# Reading an Antibody Interface, One Substitution at a Time

The target is an HMA domain-containing protein from Acidihalobacter. HMA domains are small folds best known for handling metal ions.

Target sequence: MQSFELQIGSMHCNGCALRLEQMLKRVSGVSAVKVSYQDGQARLIIDPDATSPEKLVALVTDAGFTAKTTLEGRRHDEHRT

The binder is an antibody Fv, a heavy chain paired with a light chain, each numbered sequentially from its own first residue.

Starting design: VH: QVQLVQSGAEVKKPGSSVKVSCKASGGVSWDDLISWVRQAPGQGLEWMGWIIRGFDKANYAQKFQGRVIITADESSNTAYMELNSLKSEDTAVYYCAKRNLGSLWSTEESDRTGVDIWGQGTMVTVSS VL: DIVLTQTPLSLPVSLGDQASISCRSSQSLLLKKRKNSLHWYLQKPGQSPKLLIYKVSNRASGVPDRFSGSGSGTDFTLKISRVEAEDLGVYFCSQITKNGDTTFGAGTKLELK

Predicted starting complex, target first:
Amino acid sequence: MQSFELQIGSMHCNGCALRLEQMLKRVSGVSAVKVSYQDGQARLIIDPDATSPEKLVALVTDAGFTAKTTLEGRRHDEHRT
Amino acid sequence: QVQLVQSGAEVKKPGSSVKVSCKASGGVSWDDLISWVRQAPGQGLEWMGWIIRGFDKANYAQKFQGRVIITADESSNTAYMELNSLKSEDTAVYYCAKRNLGSLWSTEESDRTGVDIWGQGTMVTVSS
Amino acid sequence: DIVLTQTPLSLPVSLGDQASISCRSSQSLLLKKRKNSLHWYLQKPGQSPKLLIYKVSNRASGVPDRFSGSGSGTDFTLKISRVEAEDLGVYFCSQITKNGDTTFGAGTKLELK
Repeated sequence: MQSFELQIGSMHCNGCALRLEQMLKRVSGVSAVKVSYQDGQARLIIDPDATSPEKLVALVTDAGFTAKTTLEGRRHDEHRT
Repeated sequence: QVQLVQSGAEVKKPGSSVKVSCKASGGVSWDDLISWVRQAPGQGLEWMGWIIRGFDKANYAQKFQGRVIITADESSNTAYMELNSLKSEDTAVYYCAKRNLGSLWSTEESDRTGVDIWGQGTMVTVSS
Repeated sequence: DIVLTQTPLSLPVSLGDQASISCRSSQSLLLKKRKNSLHWYLQKPGQSPKLLIYKVSNRASGVPDRFSGSGSGTDFTLKISRVEAEDLGVYFCSQITKNGDTTFGAGTKLELK
């Protein structure tokens, strides 16, 4: 198992977050997910052999939300130092 | 800098229950995995189960299924292990141990994938 | 499901000796085409176990270079080039699945002759 975070936009209430959480829980390779409306984020535990961050971002955007990984900007700095 | 501090020793009677706490300090992460491991006097290490700190998701070794409950309180950075229906064979030191699951994006010689931090251990004595 | 068998169970040494400890897995640890998830711990008398070697051959922080790990598949070895007094204790090999489930070997006691 491995972990990652998504920043989620266009959620309008806790109901949206709960619906998205249930949708992501059904995806093969997702072992755990928690979607926070207040923080605008999803935290996931996945099997990287069964799914990927890219596939999950696509599912979230197909559902009408915006999504990106929280690590995209920070990983650029990793290579400079 | 990260430390795991466990609750104190306990003496229990057969048939009772024990709940051991494990408080993390320092750099904790939502994706920390907390394992519980015990060691009977003069014996080896026996894995009991784990919990992922940011989720209320636990998994148990087959031997302990039905007798052990592992929980976590994210706000206090504390994990708990409760063992029910105690027997004399449950006399042991109980350890918690922490490691990070490792993010798919964290690949730099990341100390998250190679670091286990262990608590000091909690002696539980079950005497008739 | 995985059983780790350590040999020997007791290893009497003199200080300065080279020591070698074996860990054999009942199943190959190469199934996921990554480094094997085999780890080594040292437990000194009266202490918690401490991580010594992770992923077969990587020394944990603060571990002297007299410790080395090797192996692949089912057969793994921990070596100590020159045993020192602080190296005495019980050595455990351990395997952690991708789901976090953990298996320990029975331990090898490194002790003075």

The site centers on neighboring target strands. Phe4, Ile45 and Ile46, with nearby Pro53, offer greasy surface; Lys34 and Arg43 add positive charge, and Asp47 and Asp49 add negative charge in a loop. In the starting design, heavy-chain loops cover the strands while the light chain reaches the acidic loop.

Structures and outcomes here are computed, not measured. Each trial modifies the parent, meaning the best design so far, and a substitution is kept only if it outperforms that parent in silico.

## Trial 1: heavy E108G

What happens when heavy-chain Glu108, in CDR-H3, becomes glycine? The glutamate has no steady contact with the target.

Prediction: The substitution is predicted to be neutral, so the parent stays. Gly108 also makes no steady contact, and the only listed change is that heavy Trp30 loses its packing on target Glu5. A side chain that touches nothing probably has little to lose.

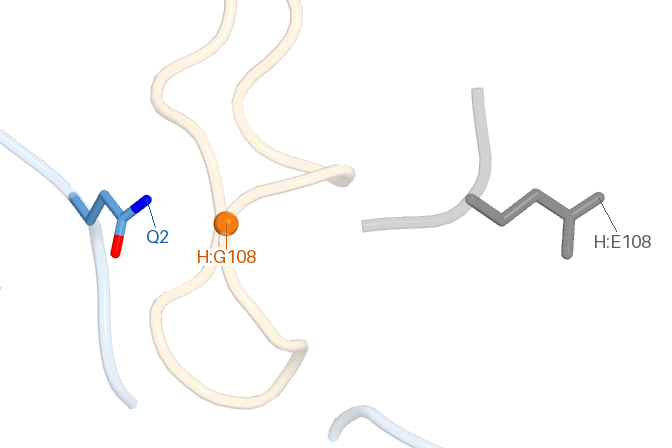
Heavy E108G near target Gln2, with the old side chain gray, the new residue orange and the target blue. Dashes in these pictures mark polar contacts in a single prediction; the description keeps to bonds found in a majority of the models.

## Trial 2: heavy T107N

Does asparagine serve as well as threonine at heavy position 107? Thr107, also in CDR-H3, has no steady target contact in the parent.

Prediction: This swap is predicted to be harmless but brings no gain, and the parent is unchanged. Asn107 finds no steady partner either. A few neighboring contacts drop out, including heavy Leu104 on target Gln2, without a clear predicted cost.

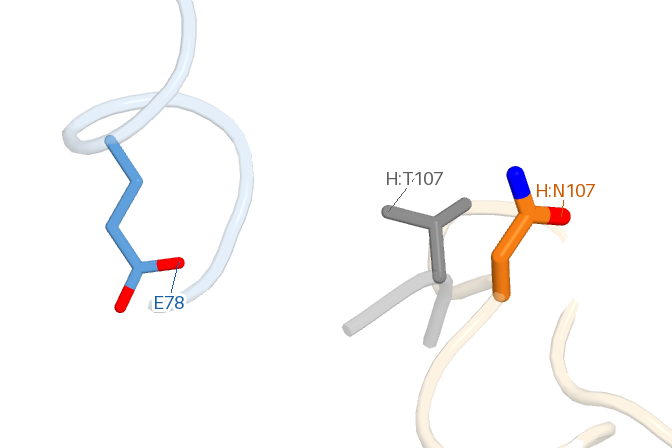
Heavy T107N, with target Glu78 drawn.

## Trial 3: heavy W30N + D31E

Can two CDR-H1 residues change together? Heavy Trp30 packs on target Ser3, Phe4, Glu5, Arg43 and Ile45, while heavy Asp31 hydrogen-bonds to Ser3 and packs on it.

Prediction: The pair is predicted to be deleterious, and the parent stays. Asn30 only grazes Arg43. Glu31 gains a salt bridge with Arg43 but sits near Glu5, a like charge. Losing the broad aromatic contact is a likely reason, though the pair cannot be separated here.

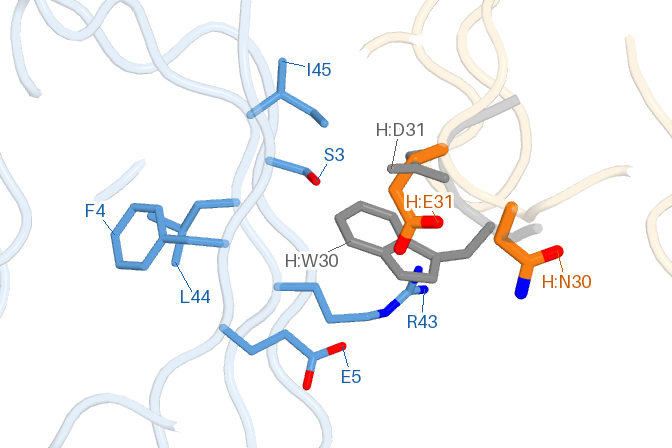
Heavy W30N + D31E beside target Ser3, Phe4, Glu5, Arg43, Leu44 and Ile45.

## Trial 4: heavy W105T + E109R

What if CDR-H3 trades a large aromatic for threonine and, nearby, a negative charge for a positive one? Heavy Trp105 packs on target Phe4, Thr69 and Leu71; heavy Glu109 has no steady contact.

Prediction: The pair outperforms the parent in silico and becomes the new parent. Thr105 packs on Phe4, Glu5 and Thr70, while Arg109 only brushes Ser3. These contacts do not explain the gain, and neither substitution can claim it alone.

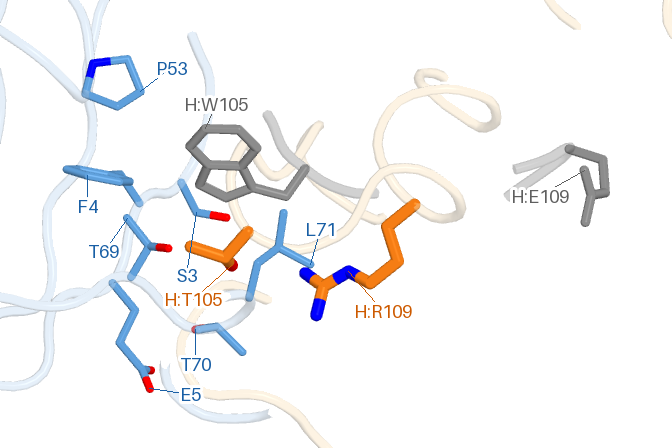
Heavy W105T + E109R, with target Ser3, Phe4, Glu5, Pro53, Thr69, Thr70 and Leu71.

## Trial 5: heavy W30E

Could a negative charge at heavy position 30 make use of target Arg43? In the current parent, Trp30 packs on Ser3, Arg43 and Ile45 and hydrogen-bonds to Glu5.

Prediction: Predicted affinity decreases, and the parent stays. Glu30 does form a salt bridge with Arg43, as does heavy Asp31, but Asp31 gives up its contacts with Ser3. The new charge pairing probably does not repay the lost aromatic surface.

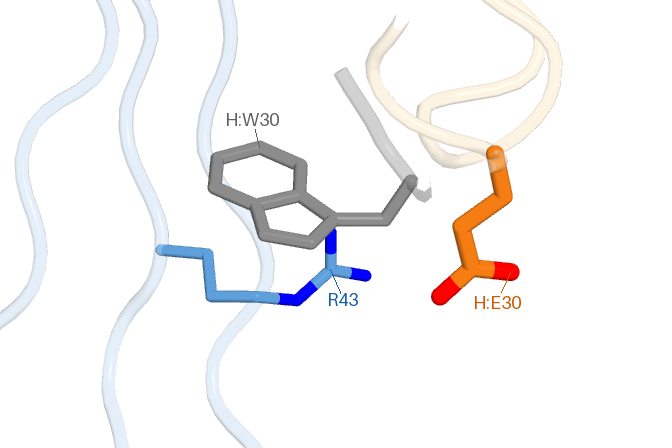
Heavy W30E and target Arg43.

## Trial 6: heavy L104I

Does the shape of a greasy side chain matter at heavy position 104? Leu104, in CDR-H3, packs on target Gln2, Phe4, Ile46 and Pro53, and its backbone hydrogen-bonds with that of Ser3.

Prediction: The substitution is predicted to be beneficial and is carried forward. Ile104 keeps all these contacts and adds Pro48. Isoleucine, branched closer to the backbone, may simply fit this greasy spot better.

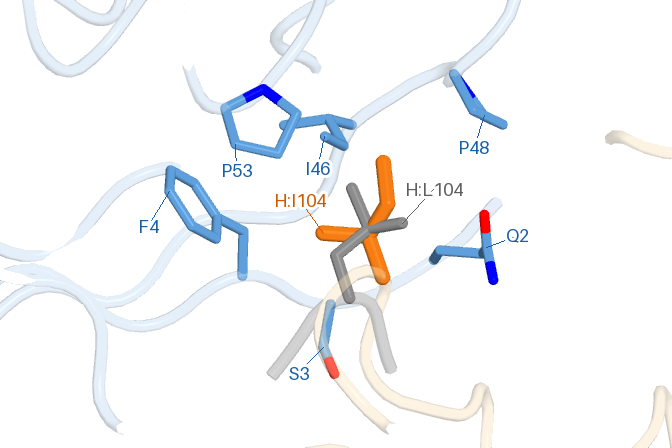
Heavy L104I, with target Gln2, Ser3, Phe4, Ile46, Pro48 and Pro53.

## Trial 7: heavy S103Y

Is there room for a tyrosine next door? Heavy Ser103 makes only slight contact with target Gln2 and Ser3.

Prediction: Tyrosine underperforms in silico, and the parent stays. Tyr103 packs on Arg74 and the pose shifts. Heavy Phe55 loses Leu44, Ile104 loses Pro48 and Thr105 loses Phe4. The added bulk probably disturbs neighbors that were already well placed.

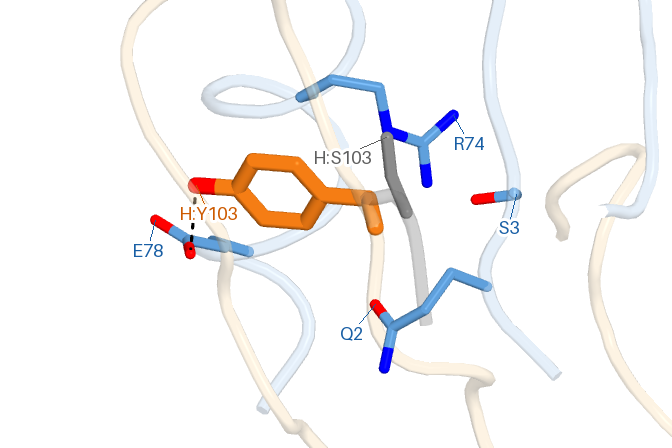
Heavy S103Y around target Gln2, Ser3, Arg74 and Glu78.

## Trial 8: heavy S103Y + S110T

Does the same tyrosine behave differently alongside threonine at heavy position 110? Ser103 lightly touches target Gln2 and Ser3, and Ser110 has no steady contact.

Prediction: The pair is predicted to diminish binding, so the parent is retained. Tyr103 still only skims Gln2 and Ser3, although the backbone of Thr110 hydrogen-bonds to Gln2. The pose shifts again, and Gly102 loses its backbone hydrogen bond to Ser3. Bulk at 103 is again a plausible culprit, but the pair leaves this open.

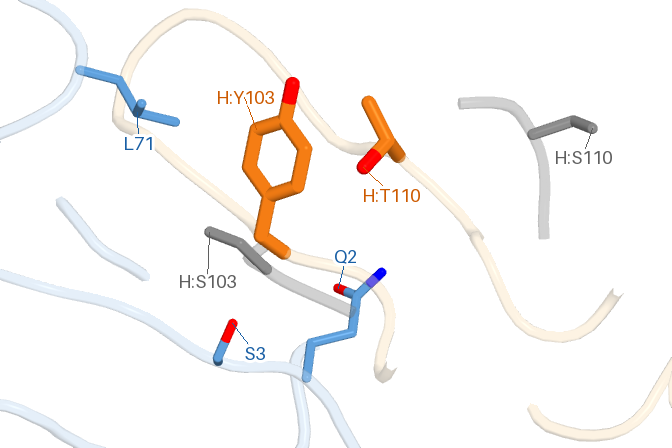
Heavy S103Y + S110T, with target Gln2, Ser3 and Leu71.

## Trial 9: heavy I104V

Can position 104 give up one methylene group? Heavy Ile104 packs on target Gln2, Phe4, Ile46, Pro48 and Pro53, with a backbone-to-backbone hydrogen bond to Ser3.

Prediction: Valine is predicted to be neutral, and the parent stays. Val104 keeps everything except Pro48. It is a little smaller but equally greasy, with the same branching near the backbone, which likely explains the tolerance.

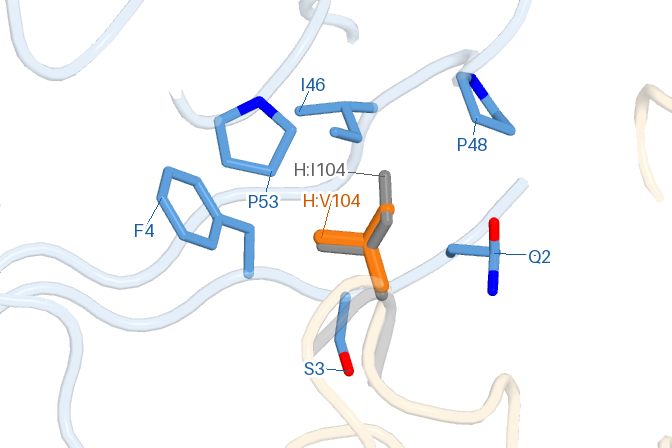
Heavy I104V beside target Gln2, Ser3, Phe4, Ile46, Pro48 and Pro53.

## Trial 10: heavy S106V

Would a greasy side chain help at heavy position 106? Ser106, in CDR-H3, has no steady target contact.

Prediction: The substitution is predicted to be strongly harmful, and the parent stays. Val106 does pack on target Pro53 and Thr69, but Gly102 loses its backbone hydrogen bond to Ser3 and Thr105 loses Phe4. The contacts alone hardly account for so large a drop.

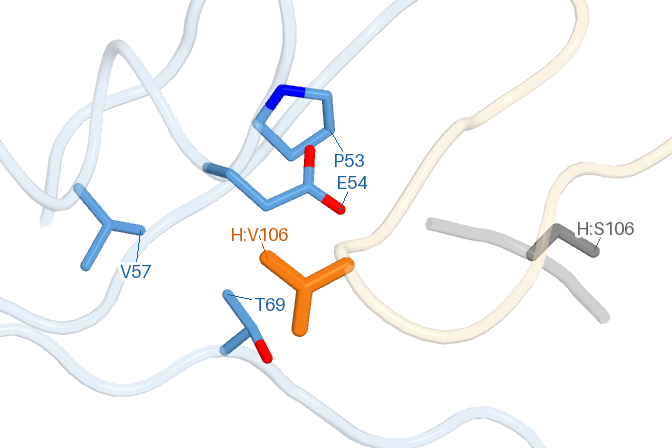
Heavy S106V, with target Pro53, Glu54, Val57 and Thr69.

## Trial 11: heavy L101Q

What does a polar side chain do at heavy position 101? Leu101, in CDR-H3, packs on target Met1 and Ile45.

Prediction: Predicted affinity decreases sharply, and the parent stays. Gln101 merely skims Met1, Ser3 and Ile45. Placing a polar amide against greasy partners is the likely problem.

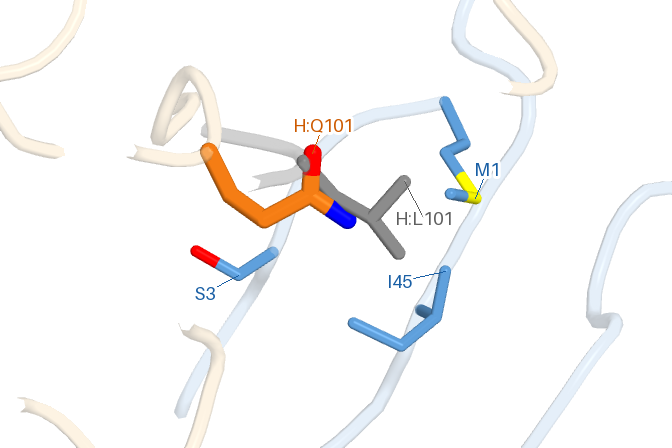
Heavy L101Q and target Met1, Ser3 and Ile45.

## Trial 12: heavy W30S + K57H

Can smaller CDR-H1 chemistry work with a changed CDR-H2? Heavy Trp30 packs on target Ser3, Phe4 and Arg43, and heavy Lys57 packs on Ser31.

Prediction: The pair is predicted to be highly deleterious, leaving the parent in place. Ser30 hydrogen-bonds to Arg43, and His57 packs on Ala32 instead of Ser31. Loss of the tryptophan's surface probably contributes, but the two effects are not separated.

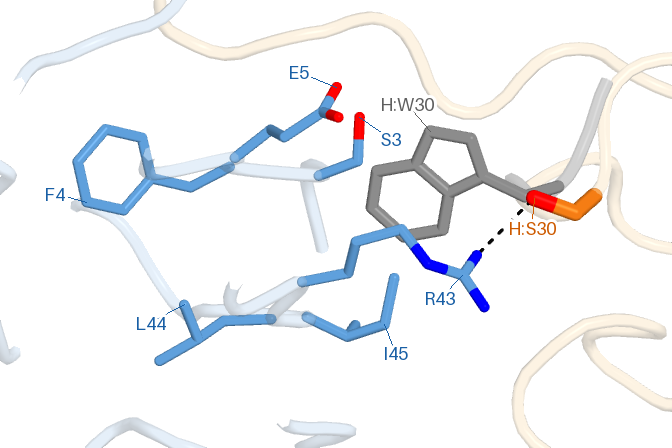
Heavy W30S, with target Ser3, Phe4, Glu5, Arg43, Leu44 and Ile45.

## Trial 13: heavy N100R

Does a positive charge at heavy position 100 matter? Asn100, in CDR-H3, has no steady target contact.

Prediction: Arginine is predicted to be harmful, and the parent stays. Arg100 touches nothing steadily either, while heavy Leu101 and Asp111 both gain packing on target Gln2. The contacts offer no explanation for the decline.

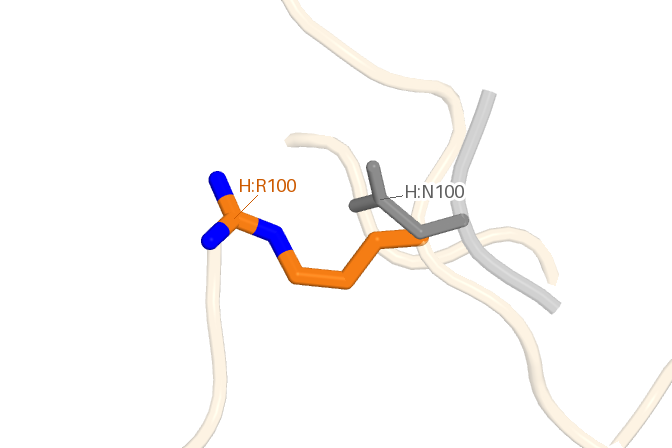
Heavy N100R, with no target residue close enough to be drawn.

## Trial 14: heavy I104L + T105F

What if leucine returns at heavy position 104 beside a new phenylalanine? Ile104 packs on target Gln2, Phe4, Ile46, Pro48 and Pro53 and shares a backbone hydrogen bond with Ser3; Thr105 packs on Phe4.

Prediction: The pair underperforms by a wide margin in silico, and the parent stays. Phe105 packs on Pro53 and Thr69, while Leu104 is left skimming Ser3, Phe4 and Glu72. The large aromatic may displace its neighbor, though the pair cannot prove it.

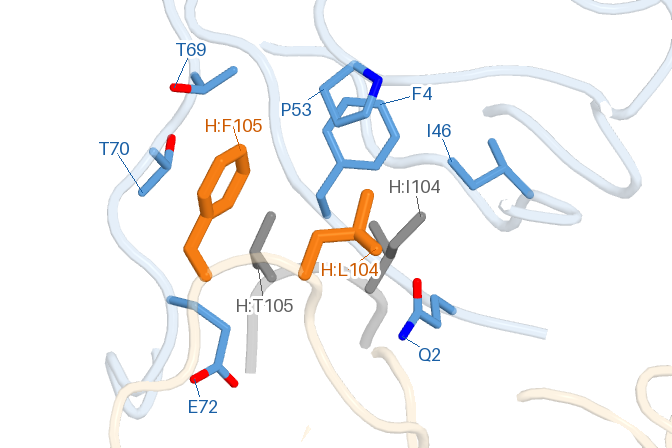
Heavy I104L + T105F around target Gln2, Phe4, Ile46, Pro53, Thr69, Thr70 and Glu72.

## Trial 15: heavy I104Y

Can position 104 accept an aromatic? Heavy Ile104 has the same five packing partners and the backbone hydrogen bond with target Ser3.

Prediction: Tyrosine is predicted to diminish binding, and the parent stays. Tyr104 keeps the backbone bond, packs on Phe4 and Pro53, and hydrogen-bonds to Glu54, but loses Gln2, Ile46 and Pro48. It is probably too large and too polar for this spot.

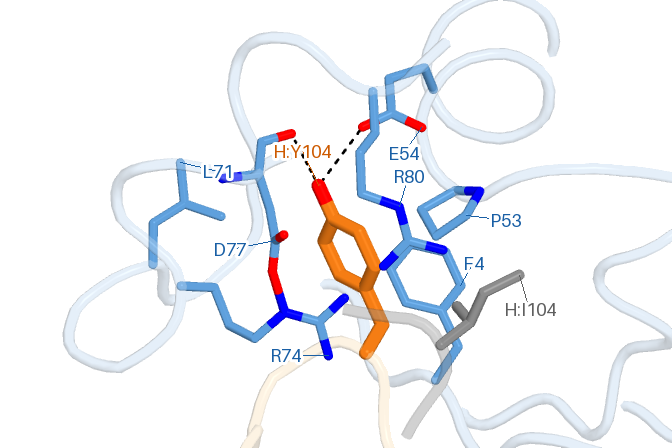
Heavy I104Y, with target Phe4, Pro53, Glu54, Leu71, Arg74, Asp77 and Arg80.

## Trial 16: heavy I52W + I104S

Could a larger residue in CDR-H2 accompany a small polar one in CDR-H3? Heavy Ile52 packs on target Ile45; Ile104 holds its greasy contacts and its backbone bond with Ser3.

Prediction: The pair is predicted to be severely harmful, and the parent stays. Trp52 packs on Ala32 and Ile45, but Ser104 only grazes Glu72 and Gly73, and the pose shifts. Serine's lack of greasy surface is a likely factor, although Trp52 may share the blame.

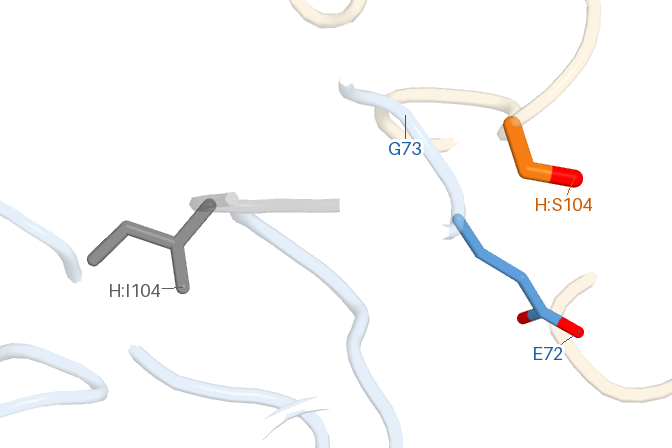
Heavy I104S near target Glu72 and Gly73.

## Trial 17: heavy G54Y

What does a side chain add where there was none? Heavy Gly54, in CDR-H2, makes a backbone hydrogen bond to target Lys34.

Prediction: Tyrosine is predicted to boost binding and is carried forward. Tyr54 keeps the backbone bond and packs on Lys34 and Arg43. An aromatic ring against positively charged side chains is a favorable pairing, and probably the source of the gain.

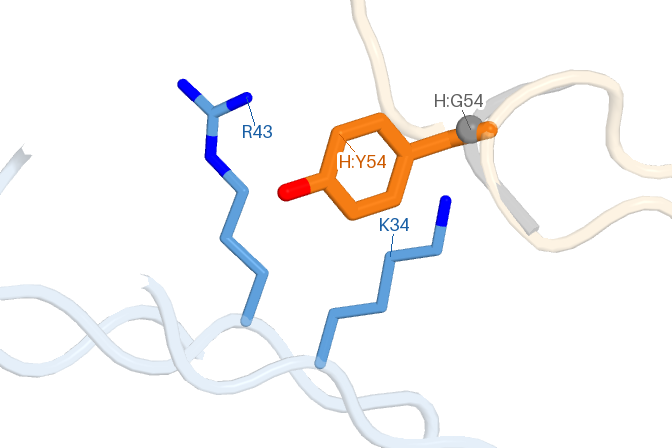
Heavy G54Y, with target Lys34 and Arg43.

## Trial 18: light K98H

How much does the light chain's lysine matter? Light Lys98, in CDR-L3, forms salt bridges with target Asp47 and Asp49 and a backbone-to-backbone hydrogen bond with Met1.

Prediction: Histidine is predicted to be neutral, so the parent stands. His98 keeps the Met1 bond but loses both salt bridges, and light Lys32 loses its own with Asp49. Charge pairs at a watery surface often contribute little, which may be why the loss costs so little.

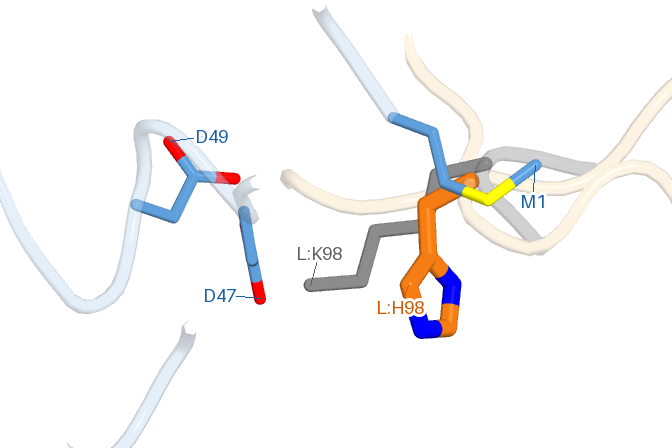
Light K98H beside target Met1, Asp47 and Asp49.

## The final design

The overall best is the parent left by trial 17. It carries heavy G54Y + L104I + W105T + E109R and is predicted to be far better than the starting design.

Final design: VH: QVQLVQSGAEVKKPGSSVKVSCKASGGVSWDDLISWVRQAPGQGLEWMGWIIRYFDKANYAQKFQGRVIITADESSNTAYMELNSLKSEDTAVYYCAKRNLGSITSTERSDRTGVDIWGQGTMVTVSS VL: DIVLTQTPLSLPVSLGDQASISCRSSQSLLLKKRKNSLHWYLQKPGQSPKLLIYKVSNRASGVPDRFSGSGSGTDFTLKISRVEAEDLGVYFCSQITKNGDTTFGAGTKLELK

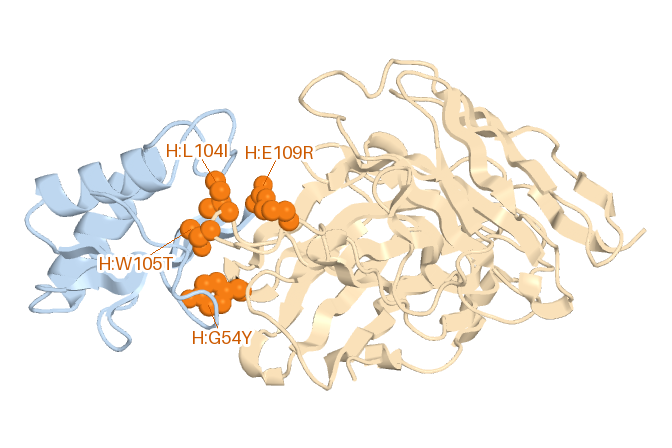
The whole final complex, target pale blue and binder pale orange, with side chains that differ from the start as orange spheres.

## What this target wants from a binder

The predictions favor a heavy chain that lays greasy and aromatic side chains across the target's strands. At position 30 they favor tryptophan: glutamate loses on its own despite a salt bridge with Arg43, and asparagine and serine lose in pairs. Position 101 wants a greasy residue such as leucine, not glutamine.

Position 104 wants a mid-sized aliphatic branched near the backbone. Isoleucine beats leucine, valine matches isoleucine, and tyrosine is worse; serine fares badly, but only in a pair. At position 54, tyrosine is favored against Lys34 and Arg43.

Elsewhere in CDR-H3, restraint pays. Tyrosine at 103 and valine at 106 are predicted to hurt even where they gain contacts, and arginine at 100 hurts for no visible reason. Threonine at 105 and arginine at 109 win only together, so their separate value is unknown. Positions 107 and 108 tolerate the changes tried in the starting design, and light-chain position 98 accepts histidine.

The broad advice is to protect the greasy core, add aromatic surface beside the positive charges, and avoid trading either for a single new polar contact. A new contact is no guarantee of a better predicted design.